Biochemist: The target is a RelE/StbE family type II toxin-antitoxin mRNA interferase toxin from Lactobacillus crispatus: MKRRELRYEEACKKDLKFLSKVDRTIITDVKAAVDILLDYELLPDEYKDHPLQRLYSGYNDFHVRDPEKGEKPDDKNDVVIYKLQNSGKKLLLVRVGSHLKLFHDQYSSK

The starting antibody Fv is: VH: QVQLKESGPGLVAPSQSLSITCTVSGFPLTFYAVNWIRQPPGKGLEWLGMIQGSRQTEYNSALKSRLSITKDNSKSQVFLKMNSLQTDDTARYYCARGYTPKLSYRRLAYWGQGTLVTVSA VL: DIQMTQTTSSLSASLGDRVTISCRASHDISNYLNWYQQKPDGTLKLLIYYTSNLQSGVPSRFSGSGSGTDYSLTISNLEQEDVATYFCQQGSSYPLTFGGGTKLEIK

Co-folded model of the target and the binder:
């Protein structure tokens, strides 16, 4: 499979800039996962990559951080929202942030 | 079944270069980061750097000018090169992997046994 | 860089004792603190990750605690196999850094 072309939405660029000020390691974690997805069809299962439904059908999300002990899965882990375009030849990064910040009833996960 | 094993030269003269190979099995280097750590005799542990599945590298800034970490995914091998060796580079060198492909907690869950490198005239 | 300090370099205790090994970070590491055991032959094993989580396969007599800059490893009911050197390591930022180690001996 050929390496996909990477694109960022402006909102994602702002998200990454904000997160790098709060947690400098998040950029490394996001890049590691994105680089896998640029070269391969699937992420390792630990990322819990899955399609979104309802209003945002056609998008996927995956998790770059594990929840802390005692946290609910959707409280504070950092999530990447993306979309594949041009039959999977382009990878568009849409948002990065905490599950709660990104999912104010706008996206759903299975 | 996850295994890492270091192979190095044993003895190296000052001012020469060190090359160590970490051979891995039970996991693909395409997804997992591999870290390098050293321990001088009778002293503590020093993280040297890592190479990620993407080949992105992080280096200890104190050693960055002398270090190069590369890999061959098809051979399941990670390579540490260090230039301009001095006697205080004498140490046991380890390679190590995290628990999952994620970099969460930056825990080092799997270790090789280490290989001793002595830098002496 | 975040410096990790283990002020006790060696410690002697009896079988069955409870021992506590301290670790201090130069900066808040937000519980990104891991503990390792190094046996006399040089082999390393992860014991505790993220301050208090027991790594799979590690006996429950090992426990960890702390927050901010101050962390500790506790070994209860000390056994002969616990003769080792114990290292803390921060995972909050690169470079990863370790404490100087605490050598545990049985008297």
């Amino acid at each position: 499979m050929k390496r996909r072309e990477l694109r960022y939405e402006e909102a994602c660029k702002k998200d990454l800039k904000f997160l790098s000020k709060v947690d400098r390691t998040i950029i490394t974690d996001v890049k590691a996962a994105v680089d896998i997805l640029l070269d391969y069809e699937l992420l390792p299962d630990e990322y819990k990559d899955h399609p979104l439904q309802r209003l945002y059908s056609g998008y996927n999300d995956f998790h770059v951080r594990d929840p802390e002990k005692g946290e609910k899965p959707d409280d504070k882990n950092d999530v990447v929202i993306y979309k594949l375009q041009n039959s999977g030849k382009k990878l568009l990064l849409v948002r990065v942030g905490s599950h709660l910040k990104l999912f104010h009833d706008q996206y759903s996960s299975k | 079944q996850v295994q890492l094993k270091e192979s190095g030269p044993g003895l190296v003269a000052p001012s020469q270069s060190l090359s160590i190979t970490c051979t891995v099995s039970g996991f693909p280097l395409t997804f997992y980061a591999v870290n390098w750590i050293r321990q001088p005799p009778g002293k503590g542990l020093e993280w040297l750097g890592m190479i990620q599945g993407s080949r992105q590298t992080e280096y200890n800034s104190a050693l960055k000018s002398r270090l190069s970490i590369t890999k061959d995914n098809s051979k399941s091998q990670v390579f540490l090169k260090m230039n301009s060796l001095q006697t205080d580079d004498t140490a046991r060198y380890y390679c190590a992997r995290g628990y999952t492909p994620k970099l969460s907690y930056r825990r080092l869950a799997y270790w090789g046994q280490g290989t001793l490198v002595t830098v002496s005239a | 860089d975040i410096q990790m300090t283990q002020t006790t370099s060696s410690l002697s205790a009896s079988l069955g004792d409870r021992v506590t090994i301290s670790c201090r970070a130069s900066h808040d590491i937000s519980n990104y603190l891991n503990w390792y055991q190094q046996k006399p032959d040089g082999t390393l094993k992860l014991l505790i990750y993220y301050t208090s989580n027991l790594q799979s396969g590690v006996p429950s007599r090992f426990s960890g605690s702390g927050s901010g800059t101050d962390y500790s490893l506790t070994i209860s009911n000390l056994e002969q196999e616990d003769v080792a050197t114990y290292f803390c390591q921060q995972g909050s930022s690169y470079p990863l850094t370790f404490g100087g180690g605490t050598k545990l001996e049985i008297k």

Structural biologist: Every structure and outcome here comes from comparing computed models, not from measurement.

Biochemist: Numbering each chain sequentially, with HC and LC marking the antibody's heavy and light chains, what does HC P101G + S104N do?

Structural biologist: In CDR-H3, HC P101 rests against target P44 and E46, while HC S104 grazes target V64, R65 and D66. The pair ranks worse, with no reliable placement. Glycine may loosen a loop that proline stiffens.

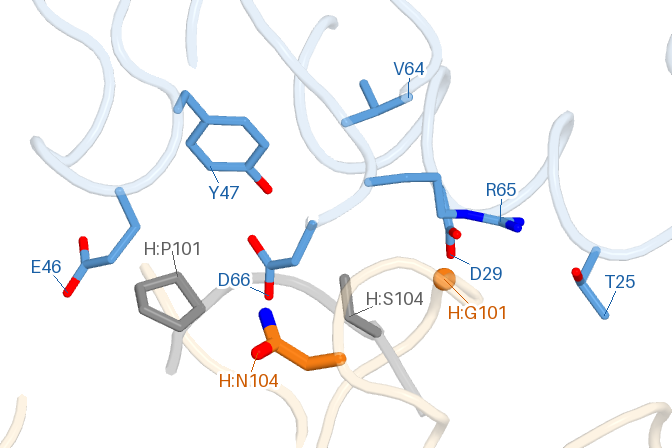
HC P101G + S104N overlaid near target E46 and D66, with old side chains gray, new ones orange and target residues blue. In every panel, a dashed line is a polar contact in that particular model; the text follows the consensus of the predictions, so the two can differ.

Biochemist: And HC P101Q + R106H?

Structural biologist: Besides the proline, this replaces an arginine that salt-bridges target D29 and hydrogen-bonds the T25 backbone, though near the like-charged R65. It is a poorer predicted binder. Its contacts are uncertain, but a shorter, mostly neutral histidine probably cannot keep that bridge.

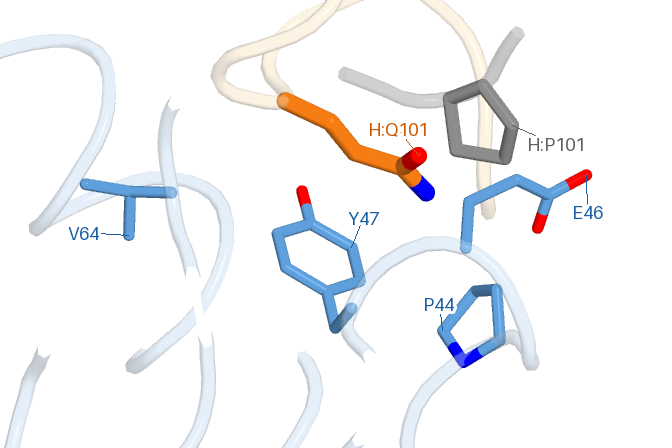
HC P101Q overlaid near target P44 and E46.

Biochemist: What about HC P101Y + S104W?

Structural biologist: These are again the positions facing target P44 and V64, and the calculation disfavors the change. No clear pose emerges; two large rings may crowd the loop.

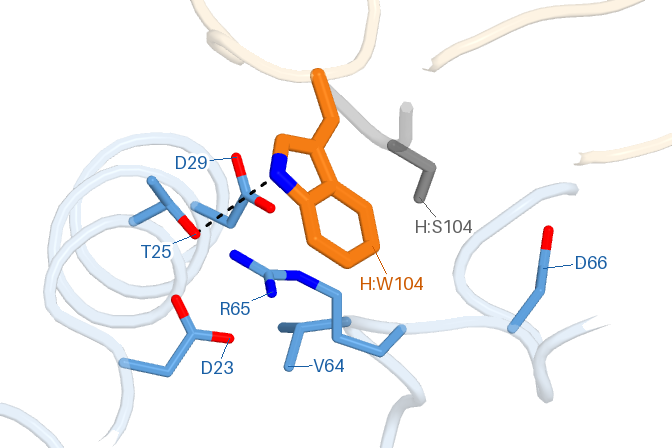
HC S104W with target V64, R65 and D66.

Biochemist: HC T100L + R106Y?

Structural biologist: The threonine lies against target E46, and the arginine pairs with target D29. This is predicted to bind more weakly. The geometry is unresolved, though losing the charge pair is again a plausible cost.

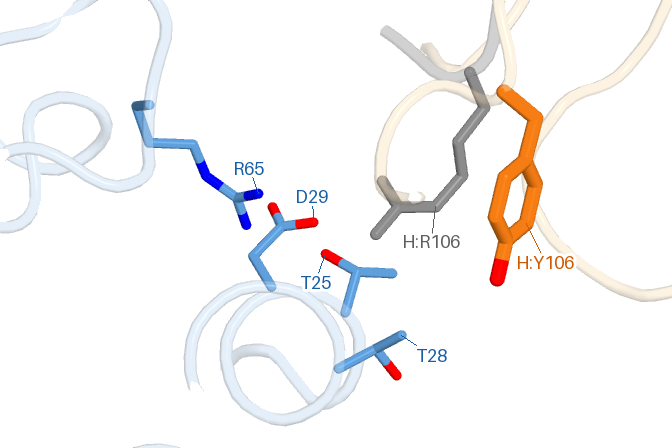
HC R106Y with target T25 and D29.

Biochemist: How does HC Y105F + R106Y fare?

Structural biologist: HC Y105, beside that arginine, only brushes target D66, P67 and E68. The variant ranks worse and cannot be placed reliably. Every replacement of HC R106 so far loses, suggesting its charge matters, although none comes alone.

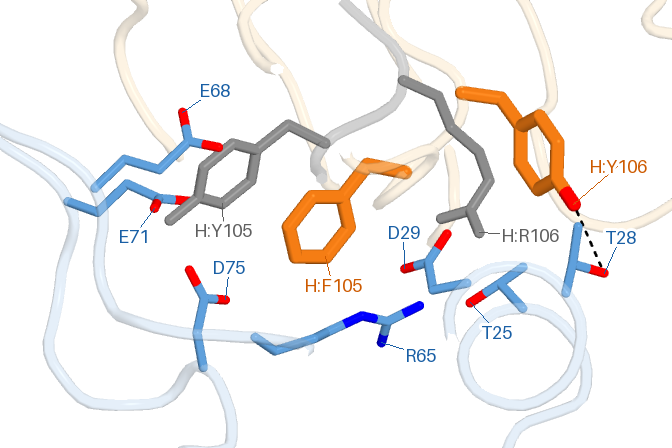
HC Y105F + R106Y with target D29, R65 and E68.

Biochemist: And HC L103Q + LC S93D?

Structural biologist: The leucine lightly touches target T28 and D29; the CDR-L3 serine skims target T25. A weaker binder is expected, with uncertain contacts. Aspartate may be unwelcome near the target's acidic D23 and D29.

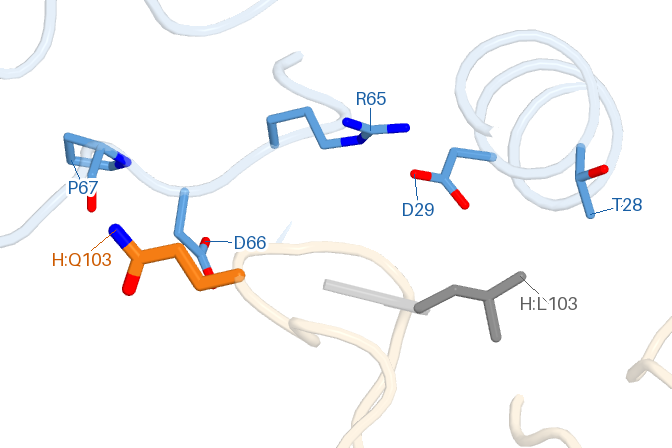
HC L103Q overlaid near target T28 and D29.

Biochemist: What happens with HC T30S + Y99P?

Structural biologist: HC T30, in CDR-H1, leans on target Y40, while HC Y99 has no lasting contact. This step is disfavored and yields no dependable pose. Serine gives up a methyl group, and proline could distort CDR-H3.

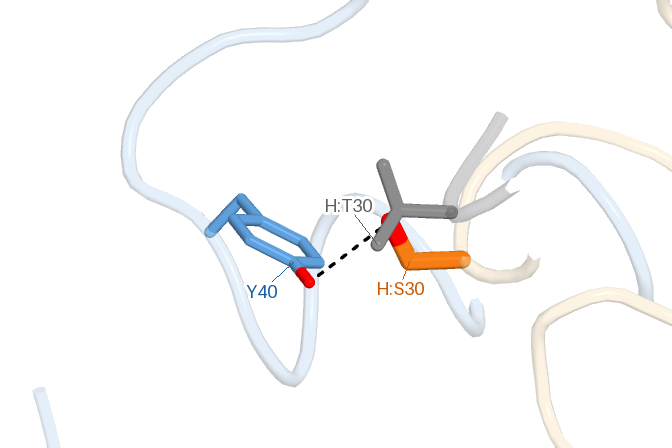
HC T30S with target Y40.

Biochemist: HC F31L + S54N?

Structural biologist: The phenylalanine covers target I36, Y40 and P44, and the CDR-H2 serine hydrogen-bonds target D35. Predicted binding weakens. Without a trustworthy pose, I can only suggest that leucine covers this hydrophobic patch less well.

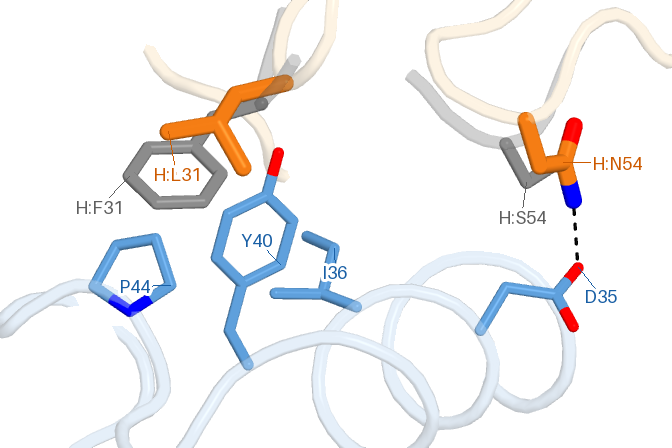
HC F31L + S54N with target D35, I36, Y40 and P44.

Biochemist: What about HC Q52S + P101K?

Structural biologist: The glutamine just reaches target T28 and A32; the proline meets target P44 and E46. This ranks worse, its placement unclear. Even lysine near an acidic residue brings no net gain, so proline's shape may matter more here than charge.

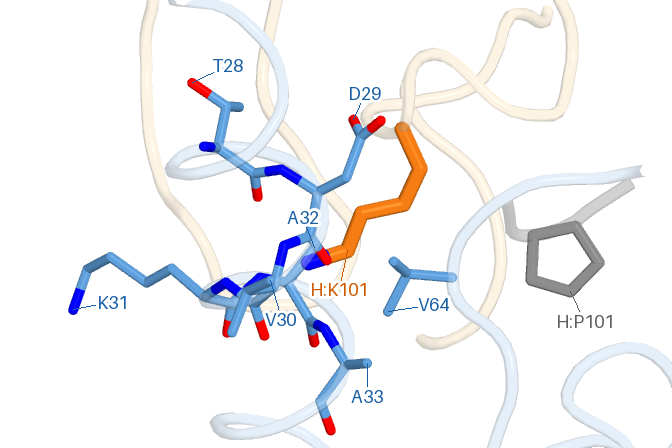
HC P101K overlaid near target D29, A32 and V64.

Biochemist: And HC F31W + L103F?

Structural biologist: The original residues face the target's hydrophobic patch and its T28 and D29, respectively. The result is a poorer predicted binder with no settled pose. Either larger side chain might fit badly.

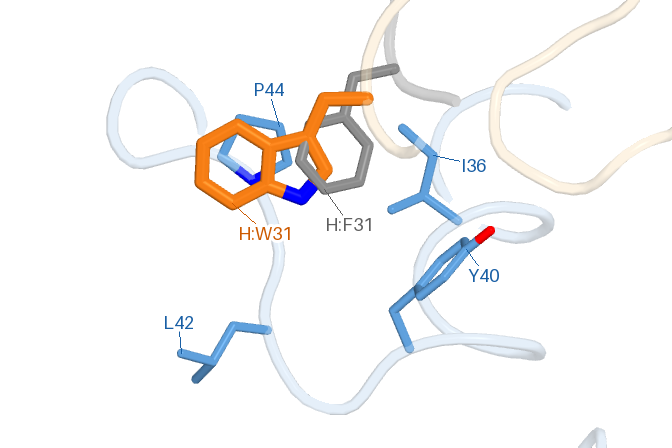
HC F31W with target I36, Y40 and P44.

Biochemist: What of HC F31W + LC Y50I?

Structural biologist: Alongside the same phenylalanine, this replaces a CDR-L2 tyrosine lying against target E68. The calculation disfavors it, leaving the contacts undetermined. Tryptophan may be too bulky, or isoleucine a poor substitute for a flat ring.

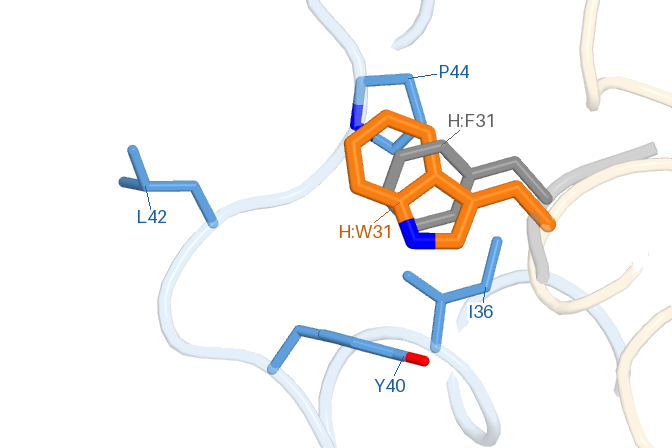
HC F31W with target Y40, L42 and P44.

Biochemist: HC K102E + LC Y50K?

Structural biologist: HC K102 hydrogen-bonds the backbones of target E46 and H63, nestles against E46, Y47 and V64, and salt-bridges D66. LC Y50 contacts target E68. The variant is expected to be a weaker binder. Its pose is unreliable, but glutamate cannot donate those hydrogen bonds and probably repels target D66.

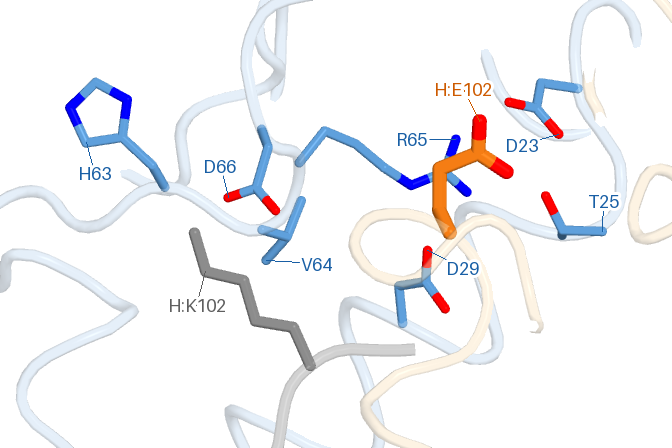
HC K102E overlaid near target H63, V64 and D66.

Biochemist: How about HC Q56Y + LC Q55A?

Structural biologist: HC Q56, in CDR-H2, touches target K31; LC Q55 has no steady partner. This ranks better and replaces the starting design as the template. The tyrosine spans target K31, A32 and D35, while the alanine makes no lasting contact. The pose shifts: HC Q52 gains a hydrogen bond to the target's A32 backbone, and HC S54, T100 and P101 lose some packing. A broad ring along the helix plausibly helps, though neither substitution is isolated.

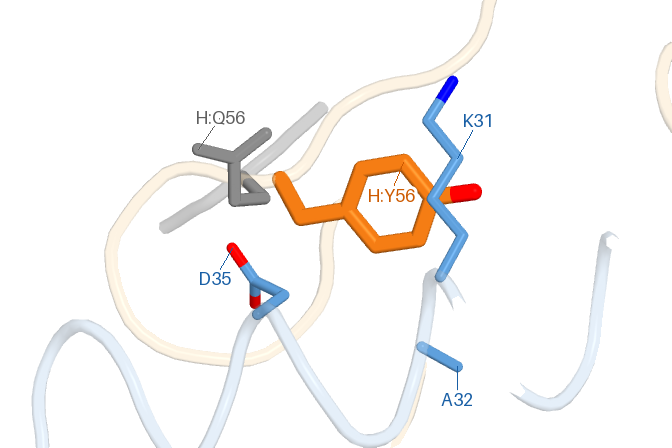
HC Q56Y overlaid near target K31, A32 and D35.

Biochemist: And HC Y56P + T100L?

Structural biologist: That tyrosine covers target K31, A32 and D35, while the threonine now only grazes target E46. The pair ranks far worse, so the template stays. No credible pose remains; proline removes the aromatic surface and may bend CDR-H2, though leucine could contribute too.

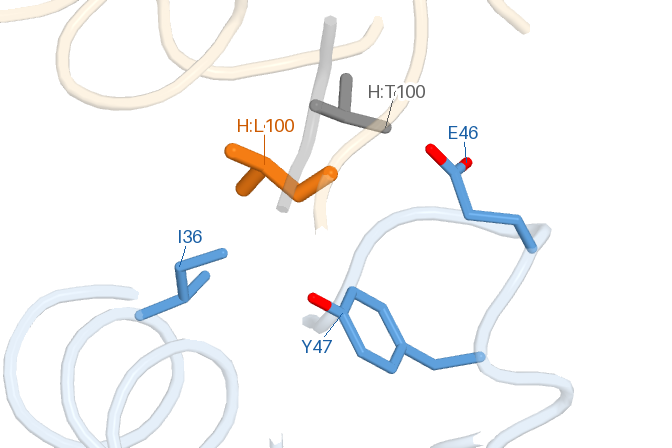
HC T100L with target I36, E46 and Y47.

Biochemist: What does LC Y50F + Y94Q do?

Structural biologist: In this template, LC Y50 both contacts and hydrogen-bonds target E68, and LC Y94 rests on target T28. The variant is predicted to bind far more tightly and becomes the template. Phenylalanine lies against target E68 and E71, while glutamine hardly reaches T28. With another shift, HC E58 meets target T28 but loses its salt bridge to K31, and HC P101 settles against target P44 and E46. Better overall seating may be responsible; the contacts alone don't explain so large a gain.

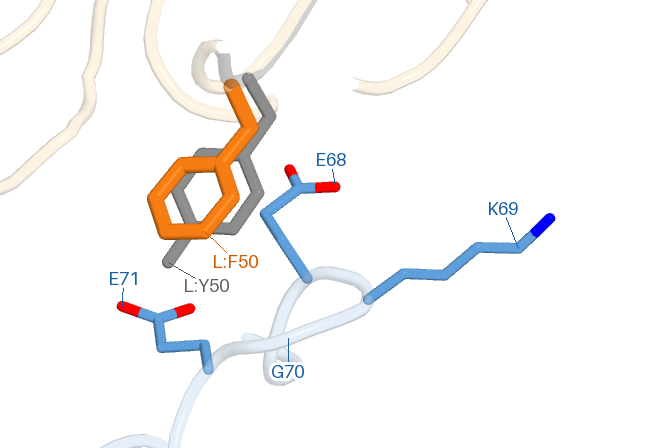
LC Y50F overlaid near target E68 and E71.

Biochemist: And HC Q52G + LC Y32K?

Structural biologist: HC Q52 now touches target I36, and LC Y32, in CDR-L1, hydrogen-bonds target E71. The calculation favors this step, and both substitutions are kept. Lysine salt-bridges target D23, while glycine has no steady contact. HC N73 and Y105 gain hydrogen bonds to target Y40 and R65, respectively, although HC F31 leaves target I36. The new charge pair may help, as may the room glycine frees.

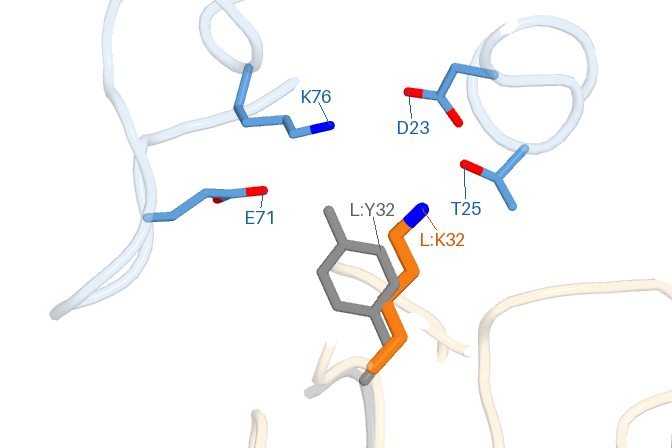
LC Y32K with target D23 and E71.

Biochemist: Which design comes out best overall?

Structural biologist: The one carrying HC Q52G + Q56Y and LC Y32K + Y50F + Q55A + Y94Q, a far better predicted binder than the start: VH: QVQLKESGPGLVAPSQSLSITCTVSGFPLTFYAVNWIRQPPGKGLEWLGMIGGSRYTEYNSALKSRLSITKDNSKSQVFLKMNSLQTDDTARYYCARGYTPKLSYRRLAYWGQGTLVTVSA VL: DIQMTQTTSSLSASLGDRVTISCRASHDISNKLNWYQQKPDGTLKLLIYFTSNLASGVPSRFSGSGSGTDYSLTISNLEQEDVATYFCQQGSSQPLTFGGGTKLEIK

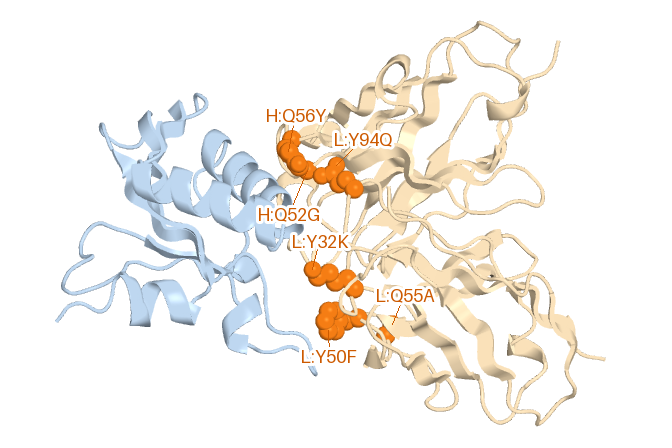
The final complex, with the target pale blue, the binder pale orange and substituted side chains as orange spheres.

Biochemist: So what does this target want from a binder?

Structural biologist: The predictions favor positive side chains facing its acidic residues: HC K102 at target D66, HC R55 at D39, HC R107 at E68 and LC K32 at D23. They also favor aromatic rings, with HC Y56 along the target helix from K31 to D35, HC F31 on target P44, and HC Y105 and LC F50 over target E68 and E71. Proline appears to suit HC 101, and a small hydrogen-bonding serine HC 54.

They disfavor acidic side chains near the target's own, extra bulk in CDR-H3, resizing HC F31, replacing HC R106, and proline at HC 56 or 99. Because the substitutions all come in pairs, each single-position preference remains an inference.